The target was acyl carrier protein from Lachnospiraceae.

Target sequence: MKDVKGTIIKIIAEYLDKEEAEISPTATFSEIGLDSLDIMELVMQMQEELDCKIELSQEITTIDKLVELIEKQ

Starting antibody Fv, numbered sequentially along each chain: VH: QVQLVQSGAEVKKPGASVKVSCKASGYTFTDYLIHWVRQAPGQGLEWVGWINPDLNLMFYAQKFRGRVTMTRDTSISTAYMELSRLRSDDTAVYYCARSVGKDDLLAAGYWGRGTLVTVSS VL: QAVLTQPPSVSGAPGQRVTISCTGSSSNNRKRDDVHWYQQLPGTAPKLLIYGNSNRPSGVPDRFSGSKSGTSASLAITGLQAEDEADYYCQSAGDSGDHAVFGGGTQLTVL

This is the structural model for those sequences.
């Protein structure tokens, strides 16, 4: 089993040039400083690294919600 | 060869809605963005927004937020743009366009022929 | 708000070089700040000429070139031909948060 949350946090941290500990999984993407173009680029990378399909919805506003979506598959 | 085939011209009254379709062929539909761009008669180009068909993720230009909805049906490789509460200054040719590449997401490399939407009383 | 400024018109004689400026783009060295250029022949859809400041898609002649320095970009057309008579648009990200904004367009006349 891949570590979904750990992988997502790593990808976002590298994208923002931050430490993984600085990435709040309960903050909204907007609060982290990510707009929808940033999210698109990150999620495309996540699909590749996690070998999964991600279909977003308006509810998916935080890392924790994104992890829940992916792990439900 | 990449093709984007758009639905036919529409005539609408003020206050109505219009839904324009864009059927893609010649490539993997979910691998690229679809942009929507409009052009009023005698005017320049105006970006409406984009949809990522794989992610079902959309971004609308600020001018159109609240009135535009972009959707897609991946089973038929088709993107849609719906514009509501039409007014006469929405009269324009509406283009769909595919991003030039997977890494160059904001450049529109392949264009449909356009769909004329006329809004008049 | 994010305005990409282009001259309304430019002209040149056959065989000459013309440039079209596009000012007001961002210089933050992000891909969204790249400038793209489109040609629109009368009665047709736009066609991509240049993307990522300076890249030519397949099928675009090398007499079309693009460059960007700071907030200013330029499209150069050398060996001007009658068929180059068209409208030209630059495109980049806007300061208002929009991911794509077009310049007002430049009408090129070949005299």
């Amino acid at each position: 089993m891949k570590d979904v949350k750990g992988t997502i946090i790593k990808i976002i941290a590298e994208y923002l040039d931050k430490e993984e500990a600085e990435i709040s999984p309960t903050a909204t993407f907007s609060e982290i400083g990510l707009d929808s173009l940033d999210i698109m680029e990150l999620v495309m990378q996540m699909q590749e690294e996690l070998d999964c399909k991600i279909e977003l919805s308006q509810e998916i506003t935080t890392i924790d919600k994104l992890v829940e979506l992916i792990e439900k598959q | 060869q990449v093709q984007l085939v758009q639905s036919g011209a529409e005539v609408k009254k003020p206050g109505a809605s219009v839904k324009v379709s864009c059927k893609a062929s010649g490539y993997t539909f979910t691998d690229y963005l679809i942009h929507w761009v409009r052009q009023a008669p005698g005017q320049g180009l105006e970006w409406v927004g984009w949809i990522n068909p794989d992610l079902n993720l959309m971004f609308y230009a600020q001018k159109f937020r609240g009135r535009v909805t972009m959707t897609r049906d991946t089973s038929i490789s088709t993107a849609y743009m719906e514009l509501s509460r039409l007014r006469s200054d929405d009269t324009a040719v509406y283009y769909c366009a595919r991003s030039v590449g997977k890494d160059d997401l904001l450049a529109a490399g392949y264009w449909g022929r356009g769909t004329l939407v006329t809004v008049s009383s | 708000q994010a305005v990409l400024t282009q001259p309304p018109s430019v002209s040149g004689a056959p065989g000459q070089r013309v440039t079209i400026s596009c000012t007001g783009s961002s210089s933050n060295n992000r891909k969204r700040d790249d400038v793209h250029w489109y040609q629109q022949l009368p009665g047709t859809a736009p066609k991509l000429l240049i993307y990522g400041n300076s890249n030519r898609p397949s099928g675009v002649p090398d007499r079309f070139s693009g460059s960007k320095s700071g907030t200013s970009a330029s499209l150069a057309i050398t060996g001007l031909q009658a068929e180059d008579e068209a409208d030209y648009y630059c495109q980049s990200a806007g300061d208002s948060g929009d991911h794509a904004v077009f310049g007002g367009g430049t009408q090129l006349t070949v005299l």

All structures and changes in binding described here were predicted by computation, and none was measured.

The mutant with aspartate in place of heavy Trp50 roughly matched the starting template in predicted binding and was not kept. Tryptophan had rested against target Ser36, Leu37 and Met40, whereas aspartate only grazed Met40. New packing by heavy Phe59 and Leu105 may have compensated.

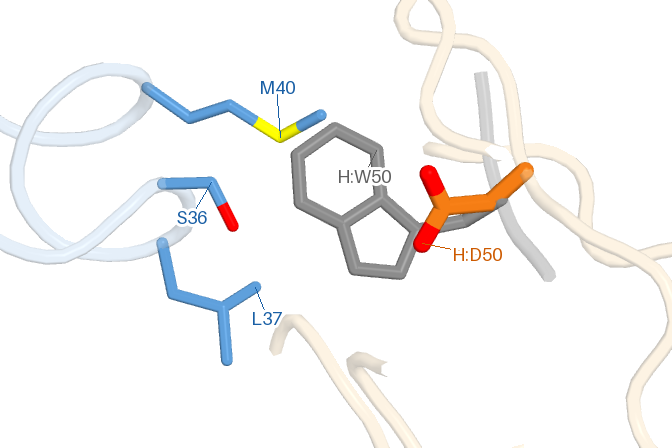
Aspartate (new, orange) in place of heavy Trp50 (old, gray), with target Ser36, Leu37 and Met40 in blue. In every panel, a dashed line is a polar contact in that particular model; the text follows the consensus of the predictions, so the two can differ.

When methionine was introduced in place of heavy Asn52, phenylalanine in place of light Arg32 and leucine in place of light His99, the modelled complex was far weaker. Asn52 had touched target Met40, Arg32 had formed salt bridges with target Asp35 and Asp38, and His99 had hydrogen-bonded to Asp35. No reliable arrangement emerged, and no single substitution could be blamed.

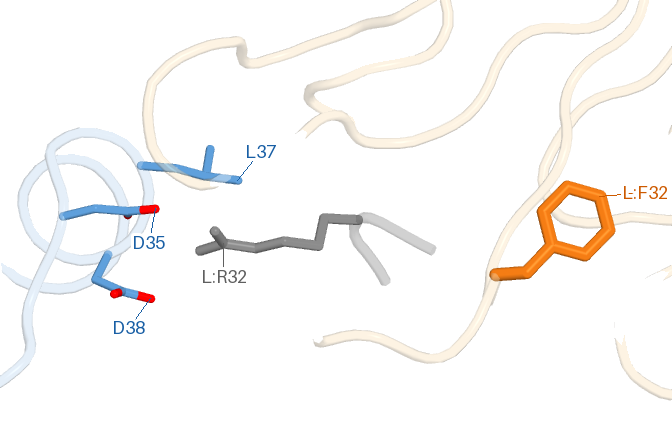
Phenylalanine in place of light Arg32, overlaid on the template's pose, with target Asp35, Leu37 and Asp38.

With glutamate in place of heavy Leu57, predicted binding suffered. Leucine had lain against target Met40 and Leu56, but glutamate found no lasting partner and the pose shifted. A charge probably suited this nonpolar patch poorly.

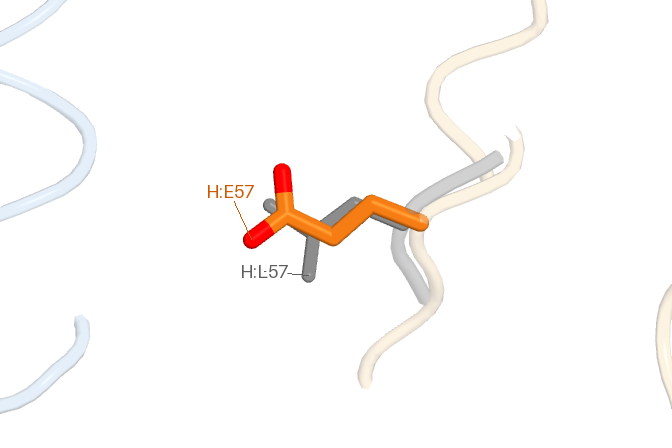
Glutamate in place of heavy Leu57, with the template overlaid on the mutant's pose.

Glutamate in place of heavy Asp54 left computed target engagement comparable to the template's and was not adopted. The longer side chain lost a hydrogen bond to target Gln47 and a salt bridge to target Lys53, suggesting that these links contributed little.

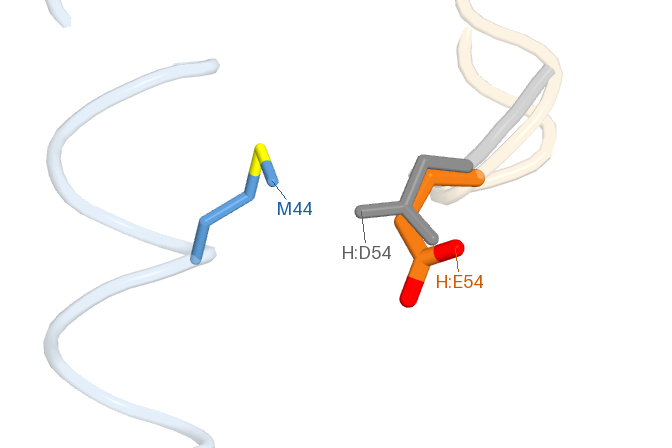
Glutamate in place of heavy Asp54, in the mutant's pose, with target Met44.

The mutant with isoleucine in place of heavy Asp54, aspartate in place of heavy Asn56 and isoleucine in place of light Arg32 fell far below the template in predicted binding. It could not be placed on the target with confidence. Salt bridges to target Lys53, Asp35 and Asp38 lost their donors or acceptors, and a neighbour of target Glu55 became acidic, but these effects could not be separated.

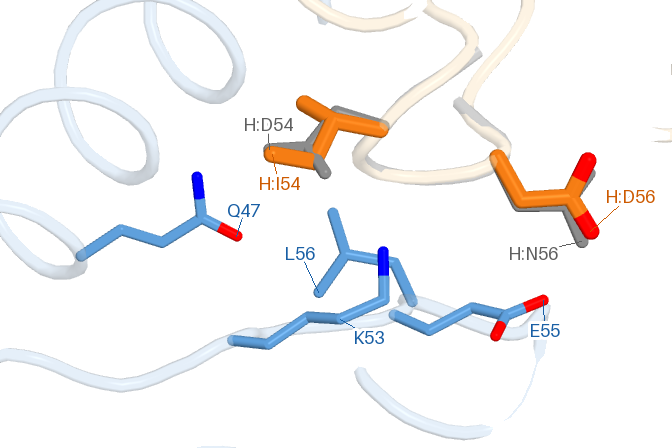
Isoleucine and aspartate in place of heavy Asp54 and Asn56, overlaid on the template's pose, with target Gln47, Lys53, Glu55 and Leu56.

When tyrosine was introduced in place of heavy Leu57, the modelled complex was far tighter. Tyrosine retained leucine's contacts with target Met40 and Leu56, reached target Ser36 and Ile39, and hydrogen-bonded to Ser36. Its broad ring probably covered the patch more fully. This mutant became the template.

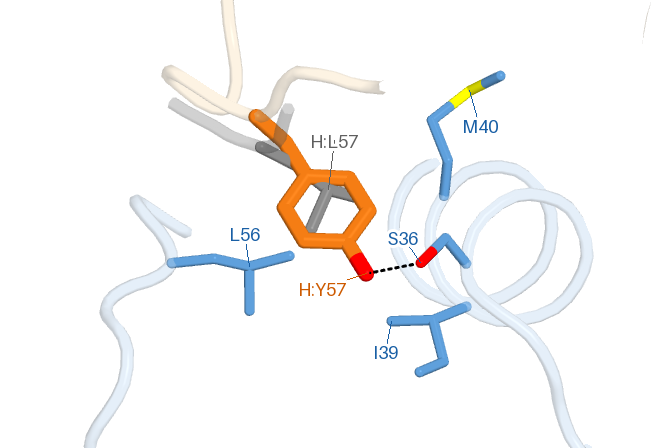
Tyrosine in place of heavy Leu57, with target Ser36, Ile39, Met40 and Leu56.

With methionine in place of heavy Leu55, predicted binding suffered. Both residues packed against target Met40 and Val43, but a hydrogen bond between the backbones of this residue and target Leu56 disappeared. Branched leucine may have positioned the loop better than flexible methionine.

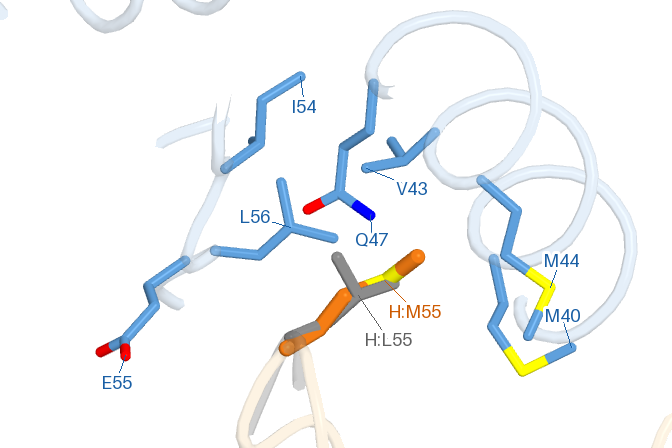
Methionine in place of heavy Leu55, with target residues including Met40, Val43 and Leu56.

Serine in place of heavy Asn52 reduced computed engagement relative to the template. Asparagine had sat against target Met40, which the shorter serine scarcely reached, so the substitution probably left a gap.

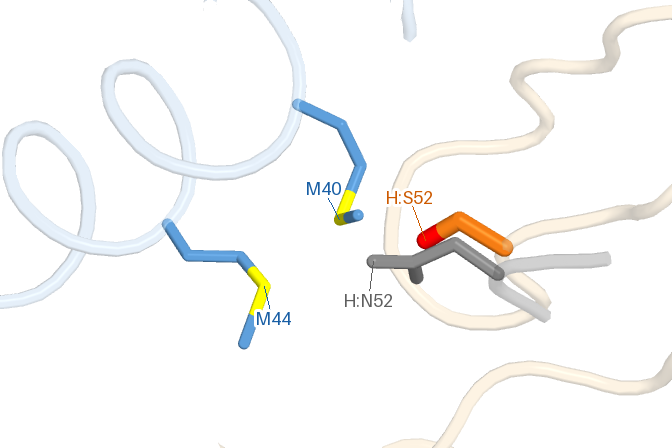
Serine in place of heavy Asn52, with target Met40 and Met44.

The mutant with tyrosine in place of light Arg32 about equalled the template in predicted binding and was set aside. Salt bridges to target Asp35 and Asp38 gave way to a hydrogen bond and packing with Asp35, while contact with target Leu37 persisted. A positive charge was apparently not essential here.

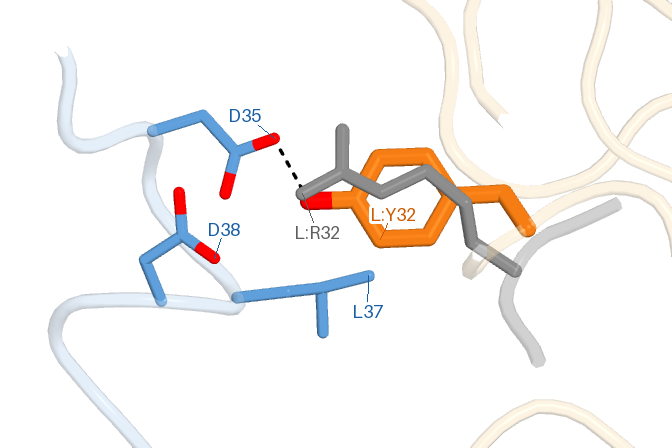
Tyrosine in place of light Arg32, in the mutant's pose, with target Asp35, Leu37 and Asp38.

When tryptophan was introduced in place of heavy Leu55, the modelled complex was far weaker. Tryptophan still met target Met40 and Val43, added packing with target Glu55 and Leu56, and hydrogen-bonded to the backbone of target Ile54. However, the backbone pairing with Leu56 vanished, as did the salt bridge from heavy Arg72 to Glu55. The bulky ring seemingly gained its contacts by disturbing the surrounding fit.

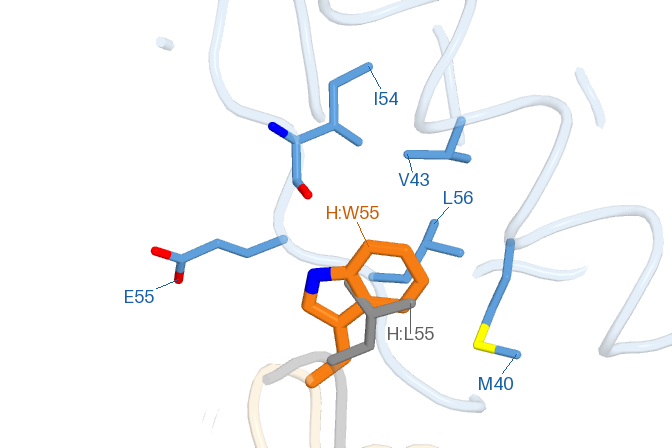
Tryptophan in place of heavy Leu55, in the mutant's pose, with target Met40, Val43, Ile54, Glu55 and Leu56.

With asparagine in place of heavy Asp54, predicted binding was essentially unaffected, and the template stood. The amide kept the hydrogen bond to target Gln47, exchanged the salt bridge to target Lys53 for a hydrogen bond, and touched target Met44. Again the salt bridge appeared dispensable.

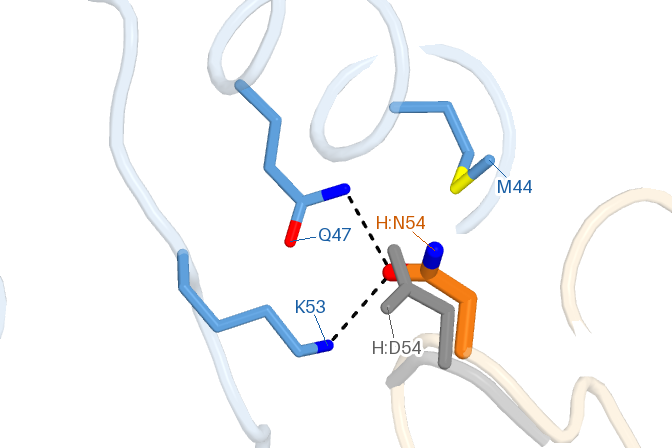
Asparagine in place of heavy Asp54, with target Met44, Gln47 and Lys53.

The mutant with tryptophan in place of heavy Tyr57 outperformed the template in predicted binding and replaced it. Tryptophan covered the same target residues, Ser36, Ile39, Met40 and Leu56, with its hydrogen bond now directed to the Ser36 backbone. Heavy Leu55 also gained packing against Leu56. The larger ring may have fitted this surface more closely.

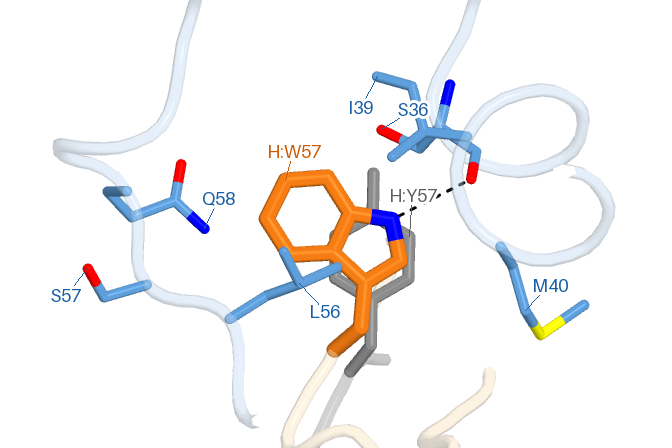
Tryptophan in place of heavy Tyr57, with target residues including Ser36, Ile39, Met40 and Leu56.

When serine was introduced in place of heavy Trp57, lysine in place of heavy Phe59 and lysine in place of light Arg32, the modelled complex was far weaker. The substitutions removed two rings beside target Ser36 and altered a partner of target Asp35 and Asp38. Lost aromatic packing was a plausible cause, but no dependable pose was available to support that reading.

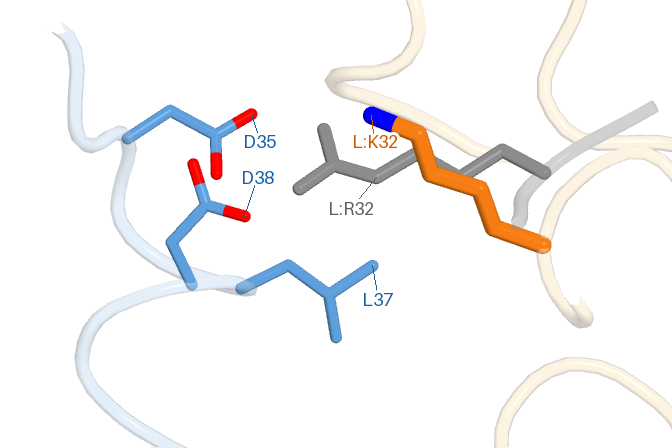
Lysine in place of light Arg32, overlaid on the template's pose, with target Asp35, Leu37 and Asp38.

With glycine in place of light His99, predicted binding was about the same, and the template was retained. Histidine's hydrogen bond to target Asp35 and packing with target Leu37 were lost. Heavy Leu105 reached Leu37, perhaps compensating, while light Asp98 came against Asp35 despite their like charges.

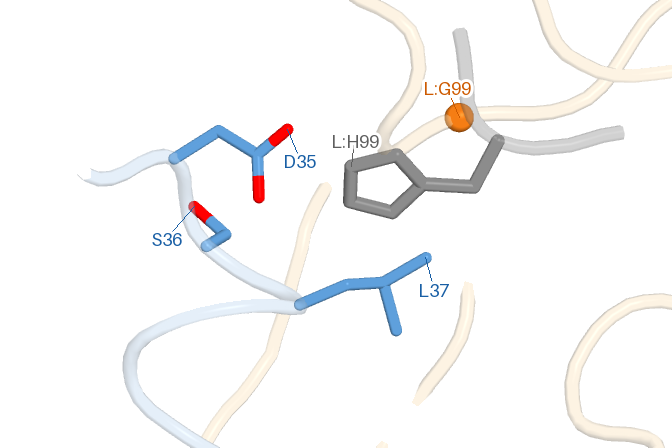
Glycine in place of light His99, with target Asp35, Ser36 and Leu37.

Glutamine in place of heavy Leu33 greatly reduced computed engagement relative to the template. Leucine had pressed against target Met40, whereas glutamine only brushed target Met40 and Met44. A polar amide was probably a poor replacement for hydrocarbon beside these methionines.

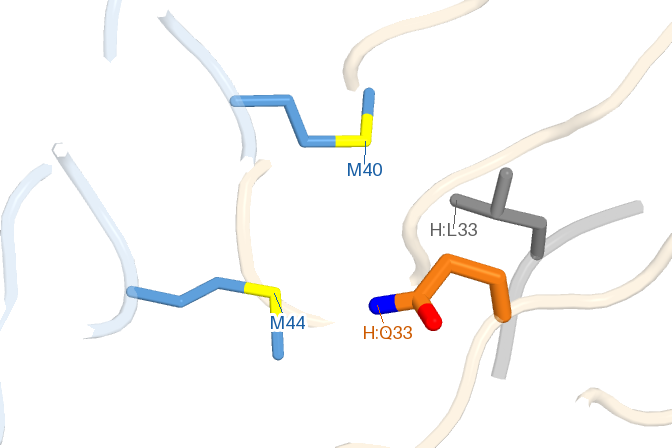
Glutamine in place of heavy Leu33, with target Met40 and Met44.

The mutant with methionine in place of heavy Asn52, glutamine in place of heavy Leu55 and serine in place of heavy Phe59 greatly underperformed the template in predicted binding. Methionine added contact with target Met44, but serine hardly reached target Ser36. Glutamine hydrogen-bonded to the target backbone yet lost leucine's packing with target Val43 and Leu56, along with the backbone-to-backbone bond. Heavy Leu33 and Trp50 also parted from target Met40. The share due to each substitution remained unknown.

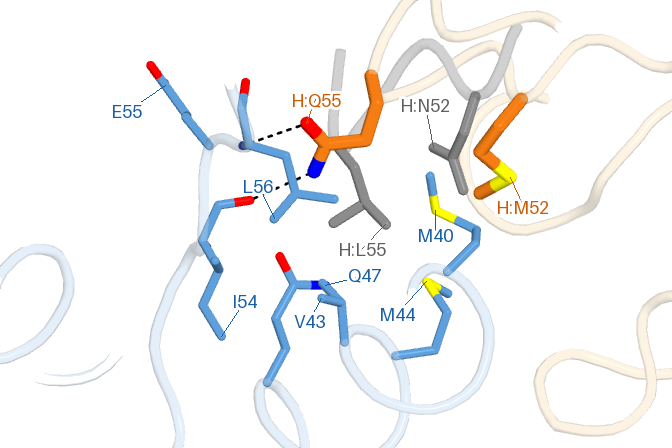
Methionine and glutamine in place of heavy Asn52 and Leu55, with target residues including Met40, Val43, Met44 and Leu56.

When tyrosine was introduced in place of heavy Trp57, tyrosine in place of heavy Leu105 and glycine in place of light His99, the modelled complex was tighter, and all three were kept. Tyr57 preserved tryptophan's packing without its hydrogen bond. Tyr105 spanned target Leu37 and Met40, where leucine had met only Met40, while Gly99 gave up histidine's contacts. Broader coverage at heavy position 105 may have helped, but that substitution was never tested alone, so the gain belonged to the set.

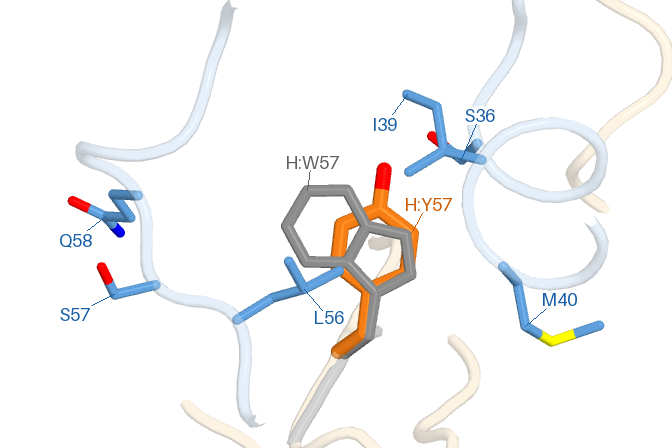
Tyrosine in place of heavy Trp57, with target residues including Ser36, Ile39, Met40 and Leu56.

This mutant was the best overall and was predicted to bind far better than the starting antibody, from which it differed by heavy Tyr57, heavy Tyr105 and light Gly99.

Final sequence: VH: QVQLVQSGAEVKKPGASVKVSCKASGYTFTDYLIHWVRQAPGQGLEWVGWINPDLNYMFYAQKFRGRVTMTRDTSISTAYMELSRLRSDDTAVYYCARSVGKDDYLAAGYWGRGTLVTVSS VL: QAVLTQPPSVSGAPGQRVTISCTGSSSNNRKRDDVHWYQQLPGTAPKLLIYGNSNRPSGVPDRFSGSKSGTSASLAITGLQAEDEADYYCQSAGDSGDGAVFGGGTQLTVL

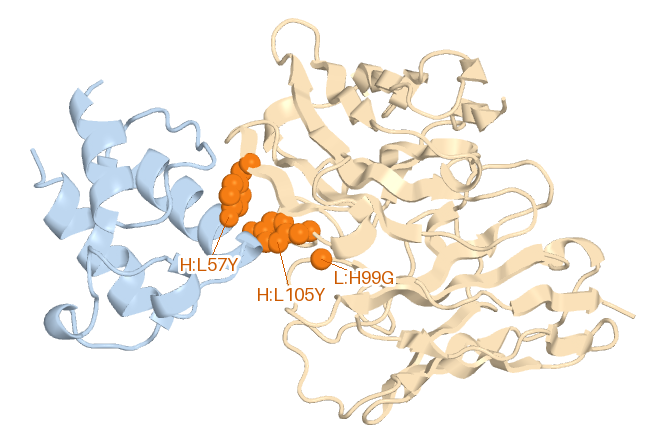
The final complex, with the target pale blue, the antibody pale orange and side chains that differ from the start as orange spheres.

The predictions favored a binder that surrounded target Met40 and its nonpolar neighbours with closely fitting side chains. On the heavy chain, this meant tyrosine or tryptophan at 57, leucine at 33, asparagine rather than serine at 52, and leucine at 55 with its backbone paired to target Leu56. Tyrosine at heavy 105 was favored as part of a combination.

The polar contacts were more forgiving. Light Lys31 and Arg32 paired with target Asp35 and Asp38 in the final model, yet single substitutions at light 32, light 99 and heavy 54 changed little. The predictions argued against an acid at heavy 57, a polar amide at heavy 33, and a more flexible or bulkier residue at heavy 55, even one that made additional contacts.